The target is a bacterial HTH marR-type domain-containing protein.

Target sequence: MSEIDAHGRNGDRRDTGENAGQNAGTADDLLLSSQICFAVYSAAHAFNRIYKPLLDRIGLTYPQYLVLLLLWEQDGQTMKTLGQRLYLDSGTLTPLLKRLEAAGLVSRARDAQDERLMRISLTEAGASLREKATPFPHEIVCAAGRPAERLVALRDEILALRDSLHAAAAPDRGAA

Starting nanobody, numbered sequentially along the chain: EVQLVESGGGLVQAGGSLRLSCVASGIDISDDYLAWYRQPPGNERDWVATIGSDQTDYADSVKGRFTVSRDNAKNTLYLQMNSLEPEDTATYYCWDEDNLIWGQGTLVTVSS

Computed backbone of the complex, before any changes:
């Protein structure tokens, strides 16, 4: 009946001699396996590997899919807005948009009020392609092997991290 | 570690040739949509060439002179550059569009 201290109540006290922050603050903190930035980076590549066969069936690359997700949410966005929302510069974004246009999925036109702006709109084919992508979120959840609620919580934590990093990198006006 | 590493850049005379390589490690780039970009000194990064499963495409400025190819067994993307011109001077980057990975770049300098 009594747990013969077989377990010792200080299982958490086995932190004696262990400094949780020290594992992160030792010289071995430069190990790649200790880097949260690499964990996020490599997980993103793992997601892309899952997406690849799904997107190949509908003729899209991953960033093209992201563009379509944004346009399915709100059509007629500018190339500048798409680039800002996707963290892609125009040199990367322009060729993939040209390929979407050549495939008949989007059209690109100068904004009537500001000719420096390029607006991207769905064609009928581009809008209807949404139906073929509807199963993808479920496929991703299945591949992740986790309850959807855990993935949502993870997403929220990653977004919070991103926002904190953006704030820390905020422009240093006039300083180096 | 996942990375793309370009090599084969260097100094070459106008009219010469170079072959760039981009070796992937930590990922398999077979069947990926891959591209070469270049950044001339002081300028924005420009698209050069793209290779997908069954197609290749080239910027107008390099058509007929450059050839993109891949060797999936070596996990490597290539750019054969012939008839080089001083305007081809740039840092050349490989790009895996499916994984959103850039290489670190290799400098090509074409002198007259």
């Amino acid at each position: 009946m009594s747990e013969i201290d077989a377990h010792g109540r200080n299982g958490d006290r086995r932190d004696t001699g262990e400094n949780a922050g020290q594992n992160a603050g030792t010289a071995d903190d430069l190990l790649l396996s200790s880097q949260i930035c690499f964990a996020v980076y490599s997980a993103a590549h793992a997601f892309n590997r899952i997406y690849k066969p799904l997107l190949d069936r509908i003729g899209l690359t991953y960033p093209q899919y992201l563009v379509l997700l944004l346009l399915w949410e709100q059509d007629g966005q500018t190339m500048k807005t798409l680039g800002q929302r996707l963290y892609l510069d125009s040199g990367t974004l322009t060729p993939l948009l040209k390929r979407l246009e050549a495939a008949g999925l989007v059209s690109r036109a100068r904004d009537a009020q500001d000719e420096r702006l390029m607006r991207i709109s769905l064609t009928e084919a581009g809008a209807s392609l949404r139906e073929k992508a509807t199963p993808f979120p479920h496929e991703i959840v299945c591949a992740a092997g986790r309850p959807a609620e855990r993935l949502v919580a993870l997403r929220d934590e990653i977004l919070a991290l991103r926002d904190s990093l953006h704030a820390a990198a905020a422009p240093d006006r006039g300083a180096a | 570690e996942v990375q793309l590493v370009e090599s084969g850049g260097g100094l070459v005379q106008a009219g010469g040739s170079l072959r760039l390589s981009c070796v992937a490690s930590g990922i398999d780039i077979s069947d990926d949509y891959l591209a070469w970009y270049r950044q001339p000194p002081g300028n924005e990064r420009d698209w050069v060439a793209t290779i997908g499963s069954d197609q290749t495409d080239y910027a107008d400025s390099v058509k007929g002179r450059f050839t993109v190819s891949r060797d999936n067994a070596k996990n490597t993307l290539y750019l054969q550059m012939n008839s080089l011109e001083p305007e081809d001077t740039a840092t050349y980057y490989c790009w895996d569009e499916d994984n959103l990975i850039w290489g670190q770049g290799t400098l090509v300098t074409v002198s007259s």

All structures and outcomes are computed rather than measured, with each effect inferred by comparing predicted interfaces.

## Asp31Asn

Binder Asp31, in CDR1, hydrogen-bonds through the backbone to target Lys52. Asp31Asn is favored by the calculation and enters the baseline. Asn31 keeps the same bond, so a negative charge appears unnecessary here, although the contacts do not explain the gain.

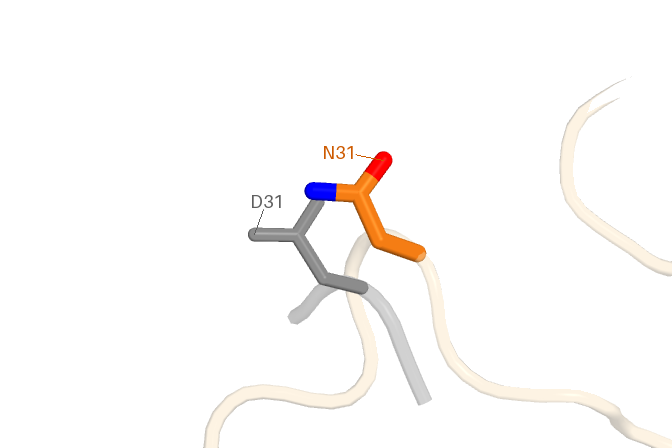
Asp31Asn, with no target residue near enough to draw; close-ups show old side chains in gray, new ones in orange and target residues in blue. In every panel, a dashed line is a polar contact in that particular model; the description keeps to bonds found in a majority of the models.

## Tyr33Glu

The ring of binder Tyr33, also in CDR1, rests against target Thr61 and Arg99. The calculation strongly disfavors Tyr33Glu. Glu33 only grazes those residues and target Lys52, and the nanobody shifts, losing its Val2 contacts with target Tyr41 and His45. A flexible acid probably cannot replace the ring's broad packing surface.

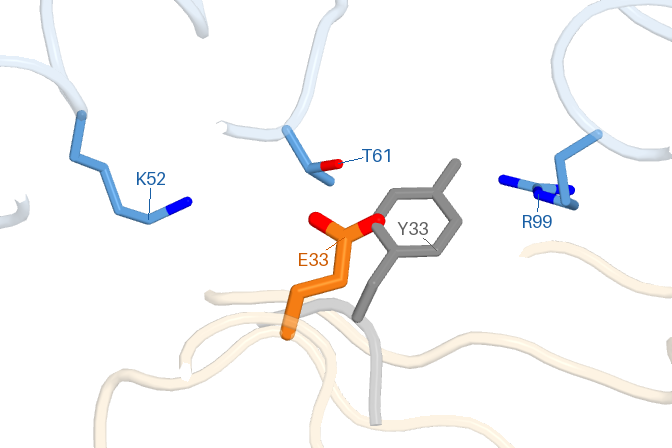
Tyr33Glu with target Lys52, Thr61 and Arg99.

## Asp32Glu/Asp98Tyr

Binder Asp32 in CDR1 lightly touches target Lys52, while Asp98 in CDR3 packs against that lysine and forms a salt bridge with it. This candidate is heavily disfavored, and no reliable binding arrangement is predicted. Losing the salt bridge is a plausible cause, but the two swaps cannot be separated.

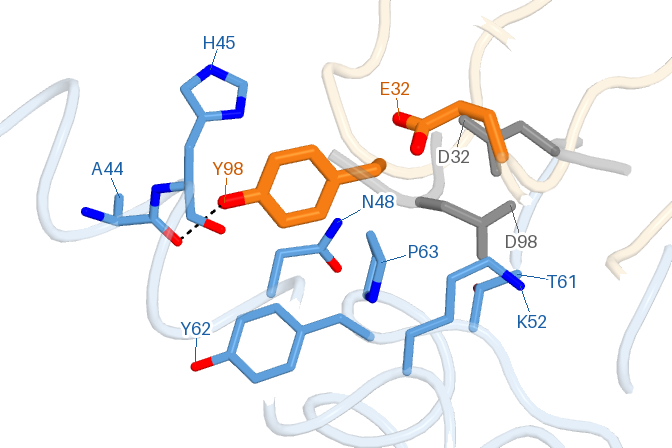
Asp32Glu/Asp98Tyr with target residues including Asn48, Lys52, Thr61 and Tyr62.

## Glu97Gly/Leu100Trp

Both swaps fall in CDR3. Binder Glu97 hydrogen-bonds to target Thr61, lies against Thr61, Pro63 and Leu96, and forms a salt bridge with Arg99. Binder Leu100 contacts target Tyr62 and Pro63.

The calculation disfavors the pair by a wide margin and cannot place the nanobody with confidence. Glycine removes a well-connected side chain and tryptophan may crowd the leucine's site, so either could be responsible.

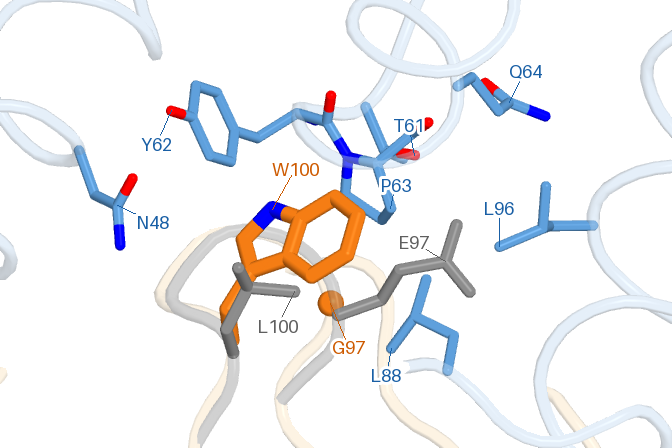
Glu97Gly/Leu100Trp laid onto the baseline pose, with target residues including Thr61, Tyr62, Pro63 and Leu96.

## Tyr33Asp/Glu97Asp

This candidate changes two binder residues that both contact target Thr61 and Arg99. It is strongly disfavored. In a shifted pose, Asp33 pairs with target Lys52 but sits near the like charge of target Asp56. Asp97 still touches target Thr61 and Pro63 but lacks the glutamate's hydrogen bond and salt bridge, perhaps because it is one carbon shorter. New salt bridges from binder Glu44 and Asp46 to target Lys98 do not compensate.

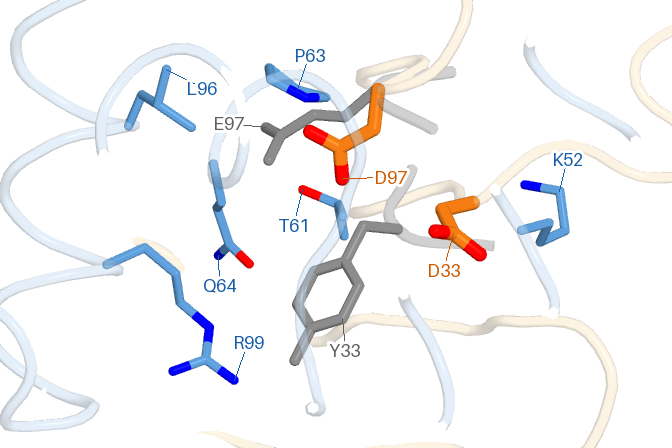
Tyr33Asp/Glu97Asp with target residues including Lys52, Thr61, Pro63 and Arg99.

## Leu100Gly

Leu100Gly removes the binder side chain that lies against target Tyr62 and Pro63. The swap is sharply disfavored by the calculation, leaving no dependable model of the complex. The leucine's nonpolar contact probably helps anchor CDR3, and glycine may also loosen the loop.

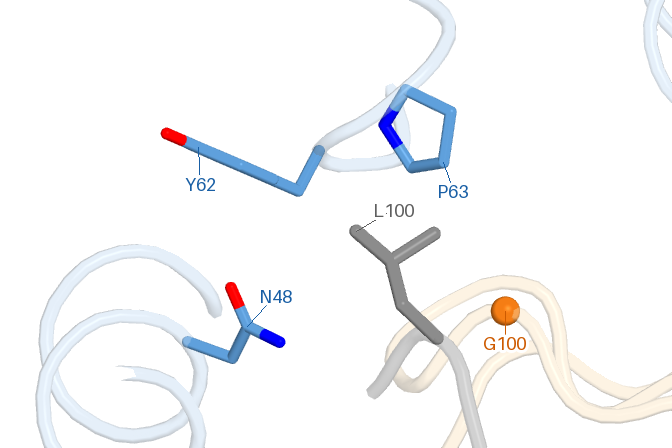
Leu100Gly with target Asn48, Tyr62 and Pro63.

## Tyr33Lys/Leu100Phe

In the baseline, binder Tyr33 covers target Thr61 and Arg99, and binder Leu100 meets target Tyr62 and Pro63. The calculation heavily disfavors changing them to lysine and phenylalanine, and the placement becomes uncertain. Lysine could be repelled by the target arginine, and phenylalanine may fit less well than leucine, but neither effect is isolated.

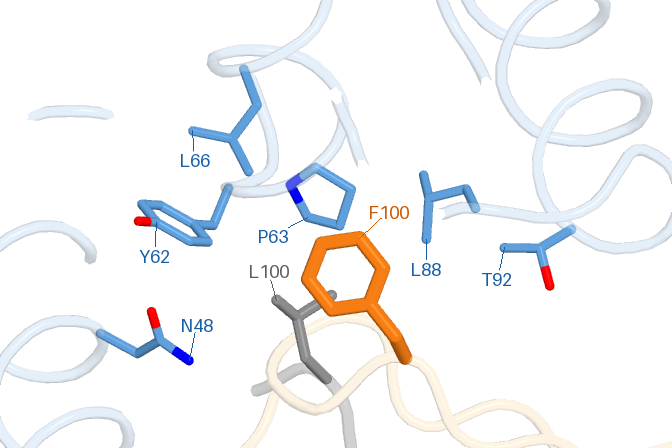
Leu100Phe with target residues including Tyr62, Pro63, Leu66 and Leu88.

## Asn99Lys

Binder Asn99, in CDR3, makes a backbone hydrogen bond with target Asn48. Asn99Lys is disfavored by a large margin. Lys99 has no stable partner, and the nanobody moves, giving up contacts with target Tyr41 and His45 while gaining others at Gln64 and Leu88. A long, positive side chain may be poorly suited to a surface bearing target Arg49 and Lys52.

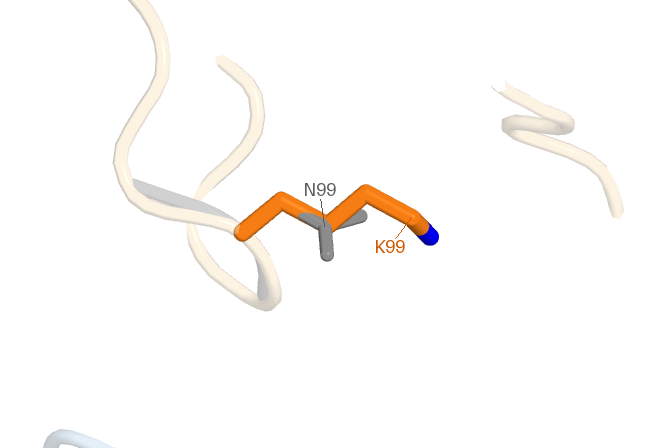
Asn99Lys with the baseline binder laid onto the new pose and no target residue near enough to draw.

## Ser53Lys/Asn99Ser

Binder Ser53 in CDR2 has no consistent target contact, whereas Asn99 has its backbone bond to target Asn48. The calculation favors this candidate, and both swaps are carried forward.

Ser99 retains the backbone bond and adds a hydrogen bond to target Arg49, while neighboring binder Asp98 gains packing against target Thr61. Lys53 finds no lasting partner. A small polar residue may let CDR3 settle more closely, though the gain belongs to the pair.

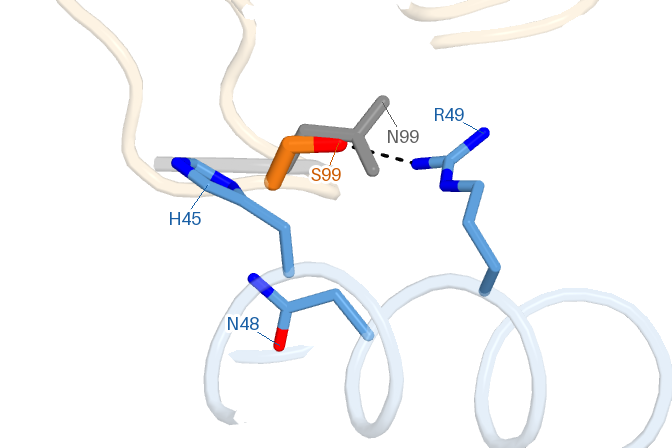
Asn99Ser with target His45, Asn48 and Arg49.

## Tyr33Lys/Gln55Arg

These swaps replace binder Tyr33, which rests on target Thr61 and Arg99, and Gln55, a CDR2 residue without a regular target contact. The combination is strongly disfavored and yields no trustworthy docked structure. Both candidates containing Lys33 behave this way, consistent with a cost for exchanging the ring for a positive charge, although each includes a second swap.

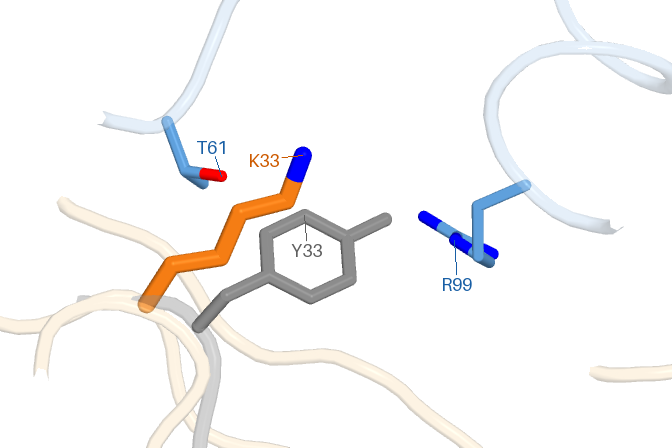
Tyr33Lys with target Thr61 and Arg99.

## Ile27Trp/Tyr33Trp

Within CDR1, binder Ile27 makes no sustained contact with the target, and Tyr33 packs against target Thr61 and Arg99. The double swap is favored by the calculation and becomes the baseline.

Trp27 reaches target His45, and Trp33 preserves the tyrosine's packing. Binder Asp57 also gains a salt bridge with target Lys98. The larger rings plausibly cover more of the target surface, but their separate contributions are unknown.

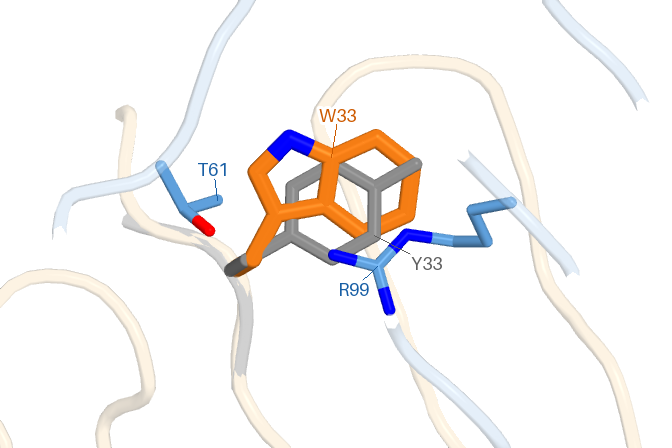
Tyr33Trp with target Thr61 and Arg99.

## Asp98Glu/Ile101Trp

Binder Asp98 touches target Lys52 and Thr61, forming a salt bridge with the lysine while lying close to the negative charge of target Asp56. Binder Ile101, also in CDR3, contacts target His45. The calculation disfavors this pair of swaps.

Glu98 reproduces the aspartate's interactions, and Trp101 keeps the His45 contact while adding packing and a hydrogen bond with target Tyr41. The contacts therefore do not account for the decline.

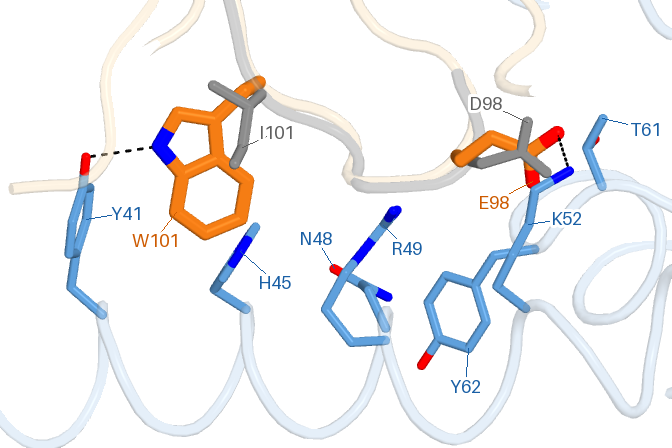
Asp98Glu/Ile101Trp with target residues including Tyr41, His45, Lys52 and Thr61.

## Trp33Asp/Trp95Leu

Binder Trp33 lies against target Thr61 and Arg99, and Trp95 in CDR3 against target Thr92. Replacing both is heavily disfavored. The nanobody repositions, with Asp33 pairing with target Lys52 and Leu95 making no stable contact. Binder Tyr37 also loses target Thr92, and binder Val2 loses target Tyr41 and His45. The two large rings probably help set the binding orientation.

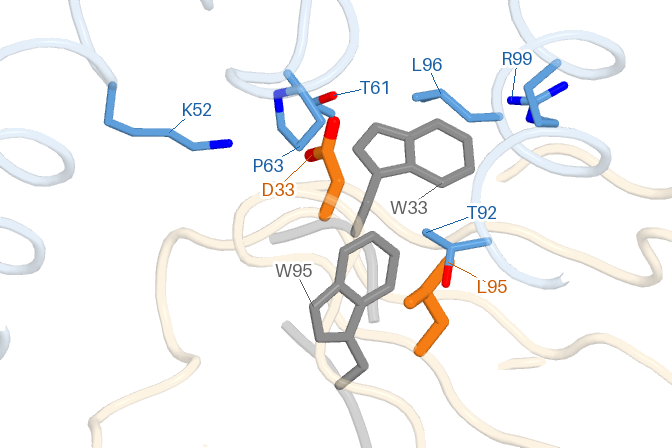
Trp33Asp/Trp95Leu with target residues including Lys52, Thr61, Thr92 and Arg99.

## Glu97Gln

This swap keeps the length of binder Glu97 but removes its charge. The glutamate bonds to target Thr61 and Arg99 and packs against Pro63 and Leu96. The calculation strongly disfavors the amide.

Gln97 loses the salt bridge and hydrogen bond and merely brushes target Thr61, Tyr62, Pro63 and Leu96. New contacts from binder Tyr37 to target Gly91 and Thr92 do not offset this. Because the two side chains are so similar in shape, the negative charge appears to be what holds this residue in place.

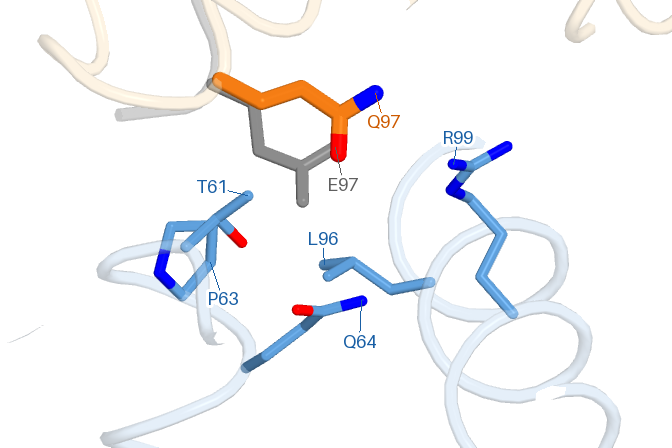
Glu97Gln with target Thr61, Pro63, Gln64, Leu96 and Arg99.

## Ser99Lys

In the current baseline, binder Ser99 only skims target His45 and Asn48. Ser99Lys is disfavored, though less severely than the earlier lysine swap at this position. Lys99 does pack against target Asn48, but its bulk, or its charge near the target's basic residues, may outweigh that contact.

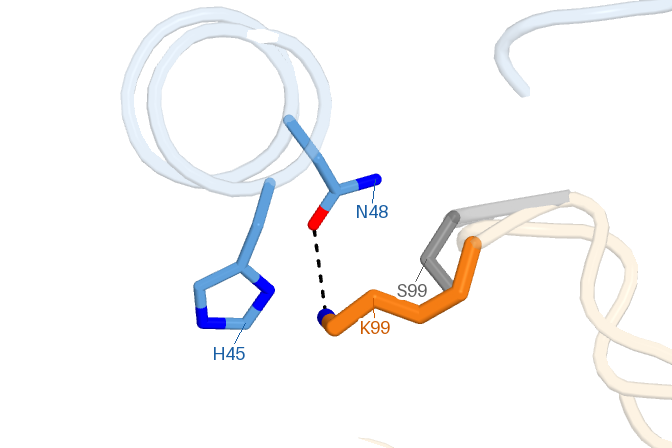
Ser99Lys with target His45 and Asn48.

## Trp33Asp

Here binder Trp33, which covers target Thr61 and Arg99, is changed alone. The calculation disfavors the swap by a wide margin. Asp33 still touches Thr61 and forms a salt bridge with Arg99, but binder Asp57 loses its bridge to target Lys98. Together with Tyr33Glu, this suggests that aromatic surface matters more at this position than a complementary charge.

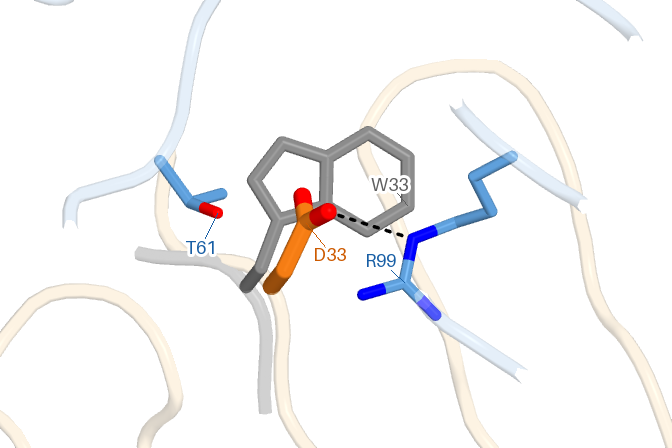
Trp33Asp with target Thr61 and Arg99.

## Trp33Asp/Trp95Ser

This candidate puts small polar residues in place of binder Trp33, on target Thr61 and Arg99, and binder Trp95, on target Thr92. It is strongly disfavored, with no credible placement on the target. Trp33Asp is already costly alone, but it retains a modelled interface, so losing Trp95 may weaken the anchoring further.

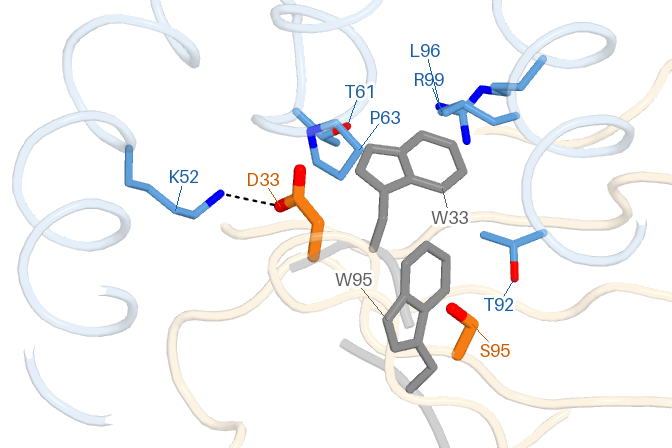
Trp33Asp/Trp95Ser with target residues including Thr61, Pro63, Thr92 and Arg99.

## The resulting design

The best design carries Ile27Trp/Asp31Asn/Tyr33Trp/Ser53Lys/Asn99Ser. The calculation strongly favors it over the starting nanobody and predicts its interface with confidence.

Final sequence: EVQLVESGGGLVQAGGSLRLSCVASGWDISNDWLAWYRQPPGNERDWVATIGKDQTDYADSVKGRFTVSRDNAKNTLYLQMNSLEPEDTATYYCWDEDSLIWGQGTLVTVSS

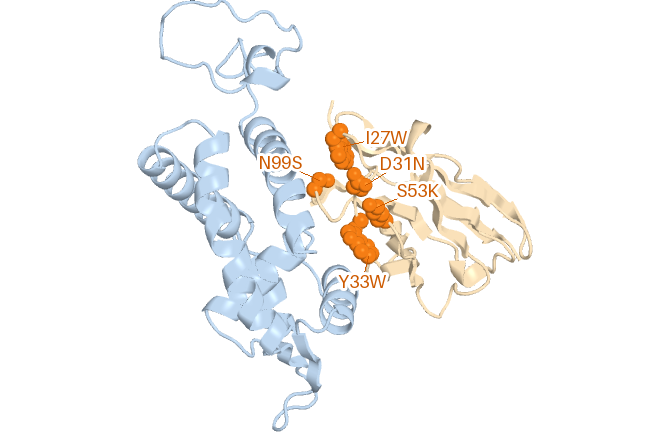
The final complex, with the target in pale blue, the binder in pale orange and side chains that differ from the start as orange spheres.

## What the predictions favor

The interface centers on target Thr61, Tyr62, Pro63 and Arg99. Against this patch, the predictions favor an aromatic ring at binder position 33, glutamate at 97 to supply both negative charge and reach, and leucine at 100 for nonpolar packing. Single swaps support the importance of all three positions.

The evidence for the surrounding contacts comes mostly from paired swaps. The favored design has binder Trp27 and Ile101 against target His45, binder Trp95 against target Thr92, and binder Asp32 and Asp98 paired with target Lys52. Binder Asp57 meets target Lys98. Neutral asparagine is preferred to aspartate at binder position 31, and a small polar residue suits binder position 99.

The predictions argue against acids at binder position 33, lysine at 99, glycine at 100 and removing the charge at 97. Lysine at 33, aspartate at 97, aromatic rings at 100 and smaller residues at 95 appear only in disfavored pairs, so they warrant caution on weaker evidence. New salt bridges do not make up for lost aromatic packing in these candidates.